The target was a fibronectin type III domain-containing protein from Actinophytocola, and the sequence used may represent just one domain of it. The binding site spanned several β-strands, the loops beside them and a short helix.

Target sequence: MAFASGASRAALCLAFVAAGCAPAGAGDGSDAGIRLSASLTGDDVTLTWKGHGGDVTVEFATEPGGPYTILGFVPEAVARYEHPDLMPATTFYYRVRPVEGPTSDVATAVPATDRVEGEDWLVPRSVPDERAAPKPAGAPANLLVESVGPDARRLTWTDNASDEEGYLIERQVDGTFEVAFVVDANVNHVGLIGESADTYRVRAYRFGETSNVVSERTP

Starting design, a 66-residue minibinder: MTEKEKEVLEFVEKIESVLKSGEKPSMKLAISPNSISISVGDRIFHLQVDEELSKEVLKELLKRFS

Folding the sequences together gives this model.
């Protein structure tokens, strides 16, 4: 039967992927990458893209190979970003990268039950590297959201991922979740200040296939 | 103060400068053991720090939000 999960074909495919051919679409039609376009008006760049049904990071650099800096997270429904007031006589390079990964269950804030001792509710704490063997790539678990004041939240969770880029803190606004914050990998808690939303989920995220790079040179 | 503390405080001052340039956008912060992220409008500013520095910066920021 032709459905042998053949490792032999994987070896040949690896060679083609390593060659870095740049097709208009990646893989089969269902794996097509994001197609990014740019236009320049004065010293403002406008980016638009197609080919992905999800949130992305928008990133820029002043060299084609980077390093790239994240400008923000843009929801799928928007698929547009404006980078204004750019330096003159400078070439800017842009890419977008899908953000993907499983989310925690949704949690709604409850009042903190312990008395917050000074800064302890916000004190950062490294997750020990001695965690057991790599966990399956999985959703953060046991999300607890605590209100420690009208504009302060403490989020804690169980880290079930071992190779995530980091965590996205997503808040619910009018029934829809949006990215509120980014948190680096290997932590299992975060303090939020100036944040008054009550309902959250946490995503252990990775980047999907990077778009093409586009550039614009300001006058 | 240490070079890292100076760098973080300059980063915070840069963000405060944006806030004082005539806008009152909602500035929101996420503070973790290894980073501080600041959200202003649709921009995210992200700085890697260590735990001790994160605590010191937090103290200064809490004074400004109280």
């Amino acid at each position: 039967m032709a459905f042998a999960s053949g490792a032999s074909r994987a070896a040949l495919c690896l060679a083609f992927v390593a060659a870095g051919c740049a097709p208009a679409g990646a893989g089969d039609g269902s794996d097509a990458g994001i197609r990014l376009s740019a236009s320049l008006t004065g010293d403002d760049v406008t980016l638009t893209w197609k080919g992905h049904g999800g949130d992305v990071t928008v990133e820029f650099a002043t060299e084609p190979g980077g390093p790239y800096t994240i400008l923000g997270f843009v929801p799928e429904a928007v698929a547009r970003y404006e980078h204004p007031d750019l330096m003159p006589a400078t070439t800017f390079y842009y890419r977008v990268r899908p953000v993907e990964g499983p989310t925690s269950d949704v949690a709604t804030a409850v009042p903190a039950t312990d008395r917050v001792e000074g800064e302890d509710w916000l004190v950062p704490r490294s997750v020990p590297d001695e965690r057991a063997a790599p966990k399956p790539a999985g959703a953060p678990a046991n999300l607890l959201v605590e209100s420690v004041g009208p504009d302060a939240r403490r989020l804690t969770w169980t880290d079930n991922a071992s190779d995530e880029e980091g965590y996205l803190i997503e808040r619910q606004v009018d029934g829809t979740f949006e990215v509120a914050f980014v948190v680096d990998a290997n932590v299992n808690h975060v303090g939020l200040i100036g944040e008054s939303a009550d309902t959250y989920r946490v995503r252990a995220y990775r980047f999907g296939e990077t778009s093409n790079v586009v550039s614009e040179r300001t006058p | 103060m240490t070079e890292k503390e100076k760098e973080v405080l300059e980063f915070v001052e840069k963000i405060e400068s944006v806030l004082k340039s005539g806008e009152k956008p909602s500035m929101k912060l996420a503070i973790s053991p290894n980073s501080i992220s600041i959200s202003v409008g649709d921009r995210i500013f992200h700085l890697q720090v260590d735990e001790e520095l994160s605590k010191e910066v937090l103290k200064e920021l809490l004074k400004r939000f109280s």

At the outset, Leu29 and Ile31 in the binder's first strand formed backbone hydrogen bonds with the target's Ile193 and Gly191. The binder's other strands lay against target residues Phe73, Val182 and Asp184, and its second helix reached the target's Glu119, Leu122 and Ile193.

All structures and changes in binding described here were computed, and none was measured in a laboratory. Each step made one replacement in the working design, the best found up to that point, and was judged against it.

## Step 1: Ser54→Asn

Ser54, in a binder loop, had no lasting contact with the target. With asparagine in its place, the design ranked worse and was set aside. Asn54 found no partner either, while the binder's Phe65 lost touch with the target's Ile193. The contacts did not explain how the two changes were connected.

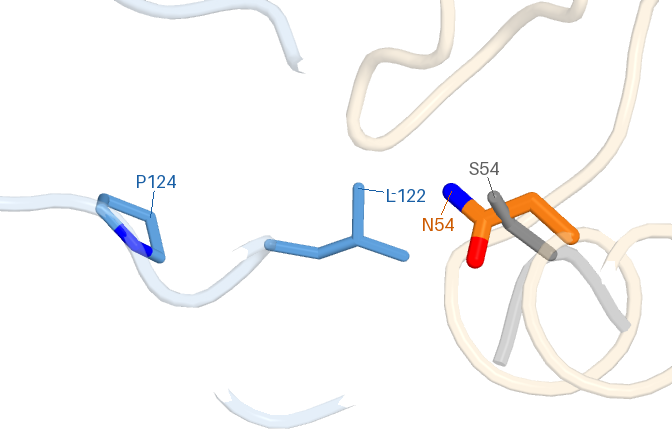
Ser54→Asn near the target's Leu122 and Pro124, with the old side chain in gray, the new one in orange and target residues in blue. Dashes in these pictures mark polar contacts in a single prediction; the description keeps to bonds found in a majority of the models.

## Step 2: Ile44→Tyr

Ile44, on the binder's third strand, rested against the target's Phe73. Its replacement by tyrosine was predicted to boost binding, and the variant became the working design.

Tyr44 kept the Phe73 contact, extended to the target's Ile70, Phe181 and Val182, and formed a hydrogen bond with the Val182 backbone. Tyrosine probably suited this patch because its ring could cover nonpolar side chains while its hydroxyl satisfied a backbone polar group. The gain came despite a lost contact between the binder's Phe65 and the target's Ile193.

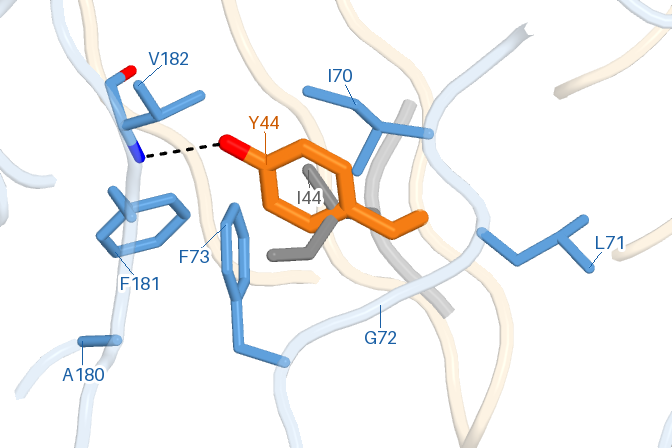
Ile44→Tyr among the target's Ile70, Phe73, Phe181 and Val182.

## Step 3: Lys28→Arg

On the binder's first strand, Lys28 lay against the target's Phe181 and formed a salt bridge with Glu195, close to the positive charge of Arg171. The arginine variant ranked lower and was dropped. Arg28 preserved these interactions but also pressed against Arg171, so crowding a bulkier positive group against another may have been the cost.

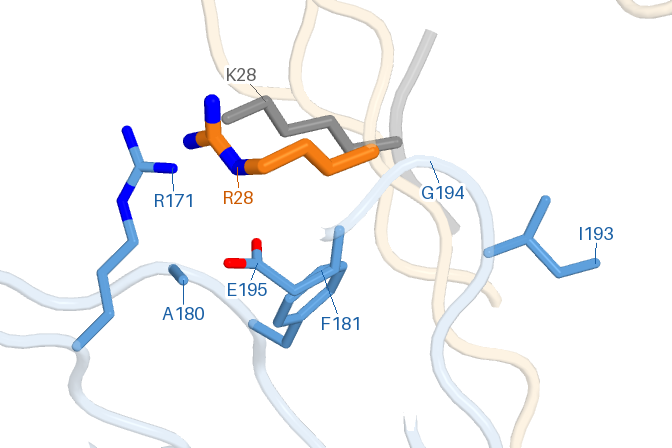
Lys28→Arg beside the target's Arg171, Phe181 and Glu195.

## Step 4: Lys28→Glu

This replacement reversed the charge of the same lysine, which sat by Phe181 between the target's Arg171 and Glu195. Predicted binding was essentially unchanged, and lysine stayed. Glu28 still touched Phe181, but now formed a salt bridge with Arg171 and lay near the like charge of Glu195. One pairing of attraction and repulsion had apparently been traded for another.

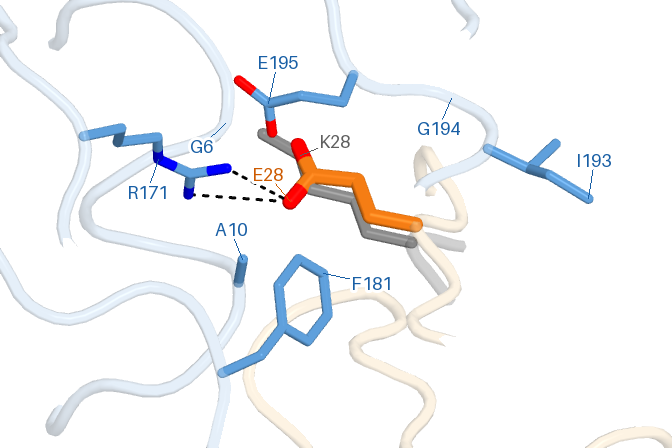
Lys28→Glu with the target's Arg171, Phe181 and Glu195.

## Step 5: Glu10→Ala

Glu10 belonged to the binder's first helix and made no persistent contact with the target. The alanine variant ranked about level with the working design and was not adopted. Ala10 was equally uninvolved, although the binder shifted and its Lys14 met the target's Leu12. The glutamate seemed to contribute little.

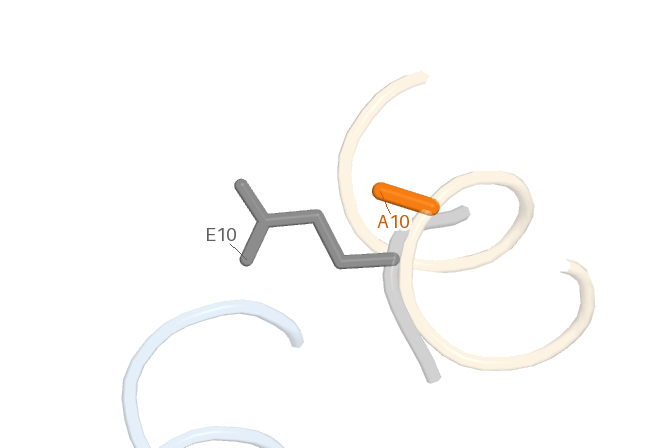
Glu10→Ala, with the old binder superimposed on the new pose and no target residue near enough to draw.

## Step 6: Ala30→Gly

Ala30 sat between the first-strand residues that paired with the target's backbone, and it touched the target's Phe181. Changing it to glycine made no appreciable difference to the ranking, so alanine was retained. Gly30 only grazed the target's Phe181, Val190, Gly191 and Leu192, and the binder's Ser35 lost contact with the target's Asp184. The methyl group was evidently dispensable.

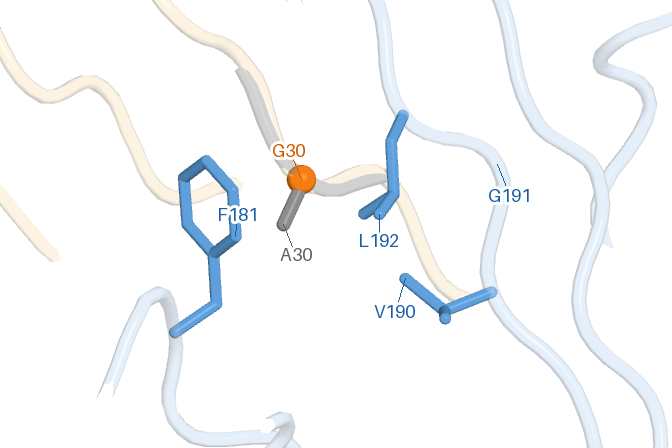
Ala30→Gly facing the target's Phe181, Val190, Gly191 and Leu192.

## Step 7: Ala30→Ser

Serine added a hydroxyl to the same alanine, next to the target's Phe181. The variant ranked far worse and was discarded. It could not be placed reliably on the target, so its contacts were unknown. Since glycine had been tolerated, a plausible reading was that this tight, largely nonpolar space accepted a smaller residue but not an extra polar group.

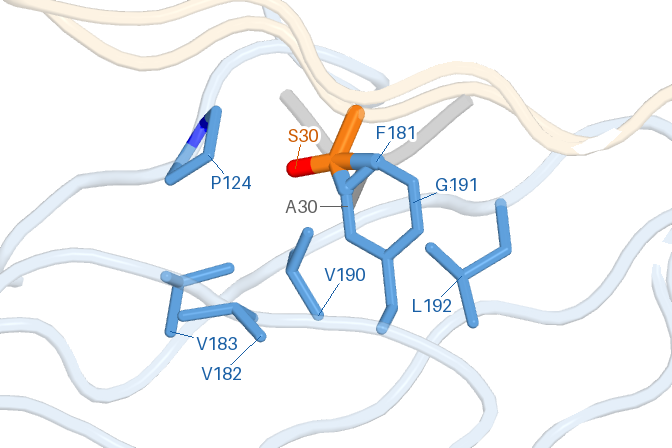
Ala30→Ser near the target's Phe181, Val183, Val190 and Leu192.

## Step 8: Tyr44→Lys

The binder's Tyr44 covered the target's Ile70, Phe73, Phe181 and Val182 and was hydrogen-bonded to the Val182 backbone. With lysine there, predicted binding was much weaker, and tyrosine was kept. No trustworthy bound arrangement emerged. A flexible, charged chain was probably a poor substitute for a ring in such nonpolar surroundings.

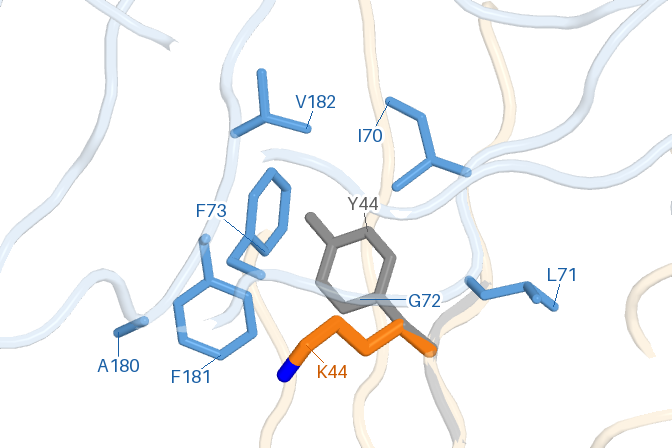
Tyr44→Lys, superimposed on the earlier pose, by the target's Ile70, Phe73, Phe181 and Val182.

## Step 9: Val18→Leu

Val18, in the binder's first helix, did not consistently touch the target. Leucine at this position ranked higher and entered the working design alongside Tyr44. The binder settled into a shifted pose, yet Leu18 formed no steady contact of its own. The larger side chain may have altered packing within the binder, but the interface offered no direct explanation.

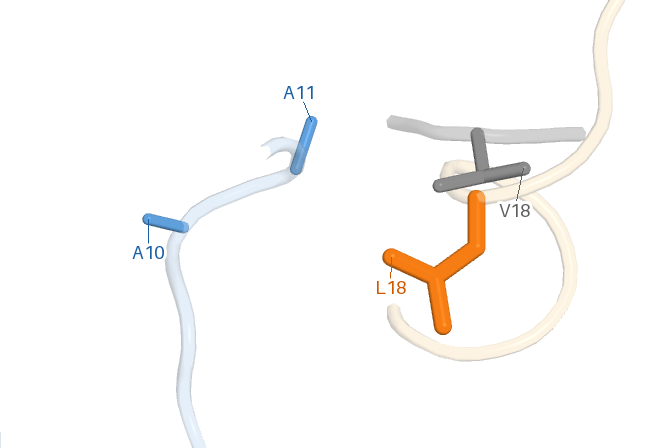
Val18→Leu with the target's Ala10 and Ala11.

## Step 10: Glu51→Thr

In the working design, the binder's loop residue Glu51 leaned on the target's Pro124. Threonine was predicted to diminish binding sharply and was rejected. The variant's position on the target was too uncertain to interpret. A short, branched side chain might have failed to reach Pro124 or disturbed the loop, though that contact alone hardly accounted for so large a loss.

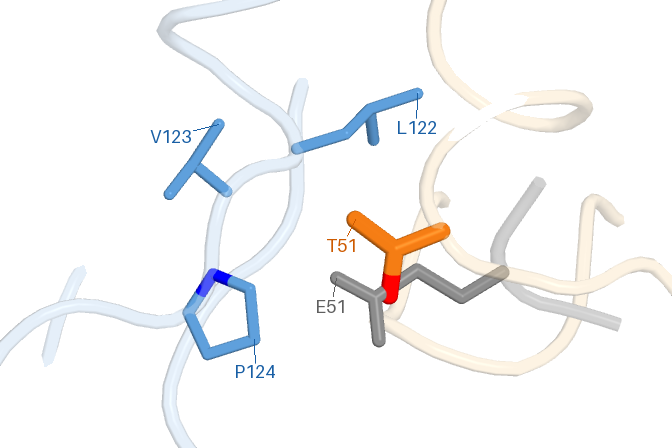
Glu51→Thr, overlaid on the earlier pose, near the target's Leu122, Val123 and Pro124.

## Step 11: Tyr44→Leu

Leucine offered a purely aliphatic alternative to the binder's Tyr44, which spanned the target's Ile70, Phe73, Phe181 and Val182 and bonded to the backbone there. The design ranked far lower, and the replacement was not kept.

Leu44 merely brushed the target's Leu71 and Val182. As the pose moved, the binder's Lys28 gained contact with the target's Gly194, and its Lys59 parted from the target's Glu119. Nonpolar character alone seemed unable to make up for tyrosine's reach and hydrogen bond.

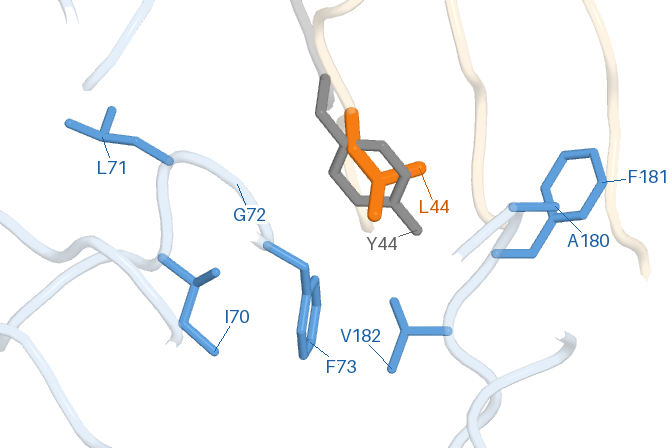
Tyr44→Leu by the target's Leu71, Phe73, Phe181 and Val182.

## Step 12: Lys14→Ala

Lys14, on the binder's first helix, had no stable target partner in the working design. Predicted binding was weaker with alanine, so lysine remained. Ala14 also stayed clear of the target, but the pose changed and the binder's Lys59 left the target's Glu119. Any effect was presumably indirect.

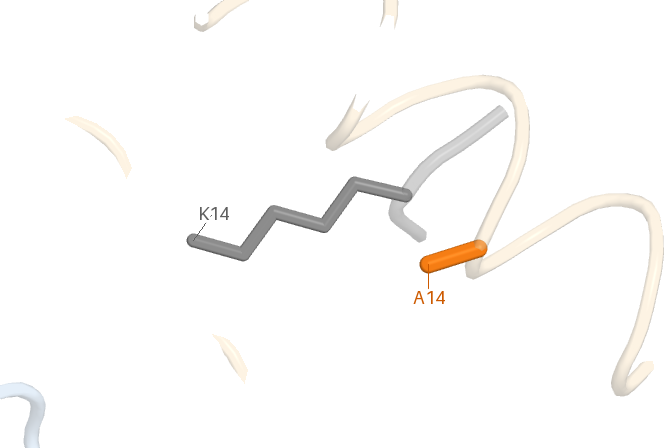
Lys14→Ala, with the old binder laid over the new pose and no target residue close enough to show.

## Step 13: Asp42→Leu

Asp42, in the loop before the binder's third strand, lightly touched the target's Tyr81. The leucine variant ranked worse and was abandoned. Leu42 made no lasting contact, the binder shifted, and its Lys59 again separated from the target's Glu119. Aspartate often stabilizes tight turns, which may have made it a better fit than a nonpolar residue with no target surface to cover.

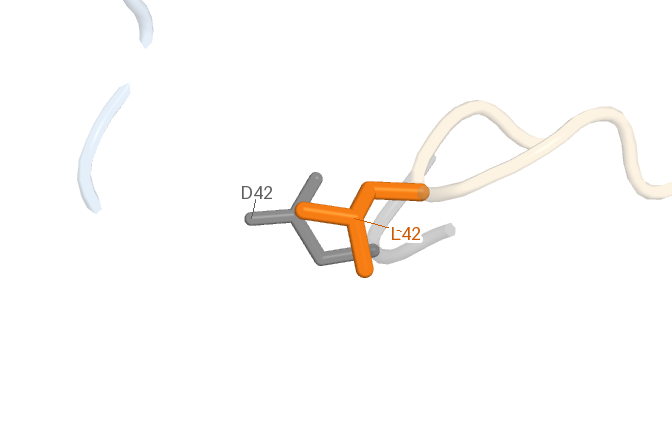
Asp42→Leu, with no target residue within drawing range.

## Step 14: Ala30→Leu

Here the binder's Ala30, lying against the target's Phe181, gave way to a larger nonpolar residue. Predicted binding was far weaker, and alanine stayed. As with serine, no dependable pose was found. Together with the glycine result, this suggested a size limit: anything larger than a methyl group may have held the paired strands apart.

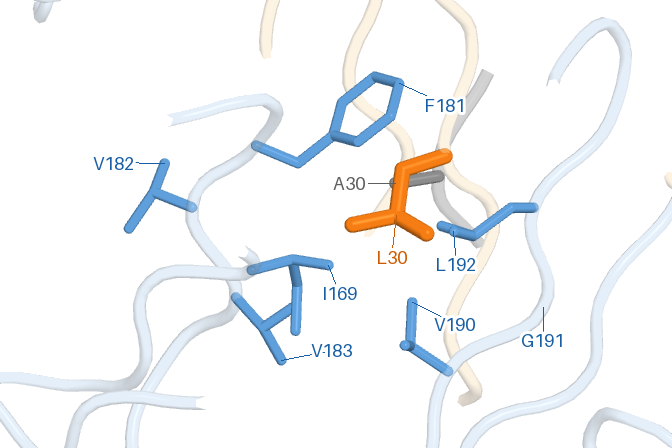
Ala30→Leu, placed on the earlier pose, among the target's Ile169, Phe181, Val183, Val190 and Leu192.

## Step 15: Tyr44→Phe

This replacement removed only the hydroxyl from the binder's Tyr44, which touched the target's Ile70, Phe73, Phe181 and Val182 and bonded to the Val182 backbone. The variant ranked far worse and was not carried forward.

In a shifted pose, Phe44 still met Phe73 and Val182, but the hydrogen bond and the contacts with Ile70 and Phe181 were gone. The hydroxyl therefore appeared to anchor the ring, consistent with tyrosine also outranking isoleucine, leucine and lysine.

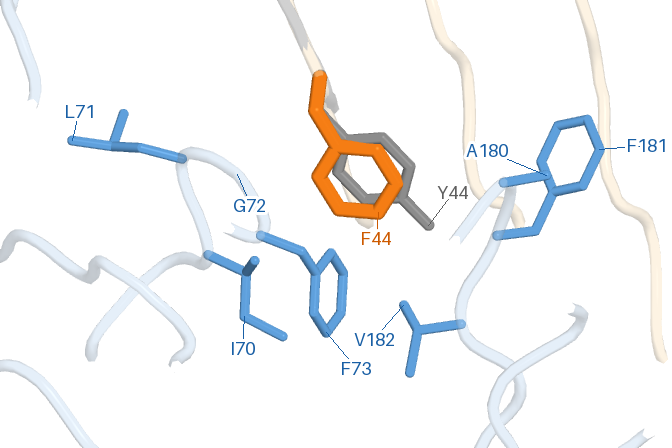
Tyr44→Phe with the target's Ile70, Phe73, Phe181 and Val182.

## Step 16: Leu62→Ile

Leu62, in the binder's second helix, contacted the target's Ile193. Its isomer isoleucine ranked better and was taken into the working design. With the pose adjusted, Ile62 kept Ile193 and also reached the target's Glu119 and Leu122. Because size and polarity were essentially unchanged, the likely advantage was shape, with branching nearer the backbone fitting between Leu122 and Ile193.

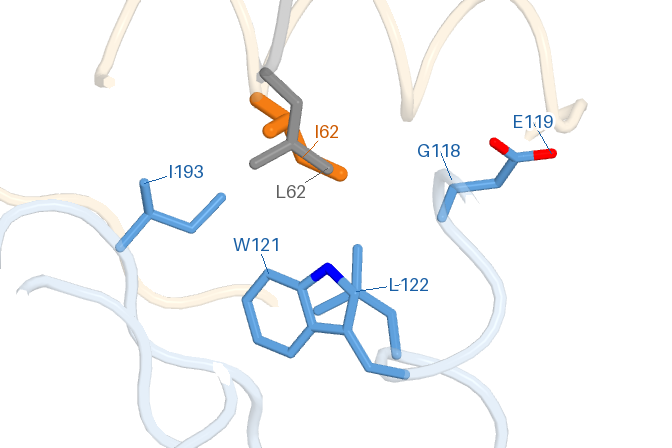
Leu62→Ile beside the target's Glu119, Leu122 and Ile193.

## Step 17: Asn34→Leu

Asn34, in the loop between the binder's first and second strands, lay against the target's Asp184. Leucine was predicted to diminish binding greatly, and asparagine was retained.

Leu34 touched both Asp184 and the target's Val187, but the binder moved. Its Ser39, Lys55 and Ile62 lost their respective contacts with the target's Phe181, Glu119 and Ile193. Asparagine may have better suited the turn and its acidic neighbor, and the local gain in contact did not offset the wider disruption.

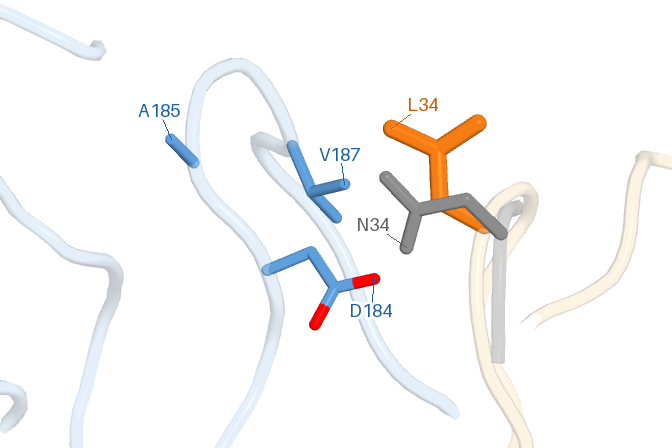
Asn34→Leu next to the target's Asp184, Ala185 and Val187.

## The resulting design

The best design overall carried Ile44→Tyr, Val18→Leu and Leu62→Ile. It ranked far better than the starting design, and its interface was predicted with confidence.

Final sequence: MTEKEKEVLEFVEKIESLLKSGEKPSMKLAISPNSISISVGDRYFHLQVDEELSKEVLKELIKRFS

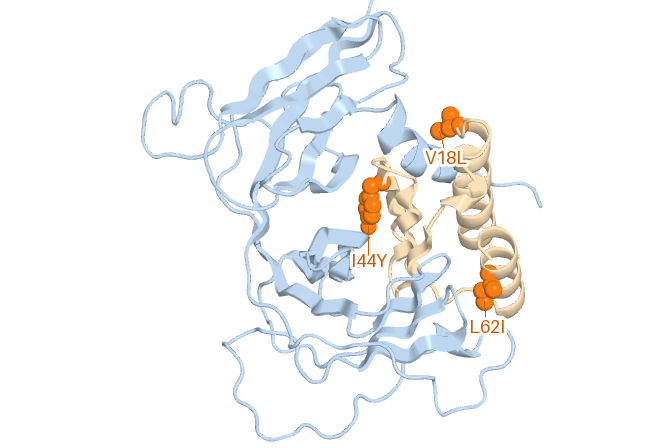
The final complex, with the target in pale blue, the binder in pale orange and side chains that differ from the start as orange spheres.

## What the predictions favored

The modelled interface rested on backbone pairing, joining binder residues Leu29, Ile31 and Tyr44 to target residues Ile193, Gly191 and Leu71, respectively. At binder position 44, the predictions favored tyrosine, with its ring against the target's Phe73, Phe181 and Val182 and its hydroxyl bonded to the Val182 backbone. Position 30 called for alanine or glycine. On the second helix, isoleucine was preferred to leucine at position 62, facing the target's Leu122 and Ile193, while Lys55 formed a salt bridge with the target's Asp120.

Binder position 28 accepted lysine or glutamate, but arginine ranked lower. The clearest things to avoid were serine or leucine at position 30, lysine, leucine or phenylalanine at 44, leucine for Asn34 and threonine for Glu51. Binder residues with little or no target contact also mattered: the predictions favored leucine at 18 and keeping Lys14, Asp42 and Ser54.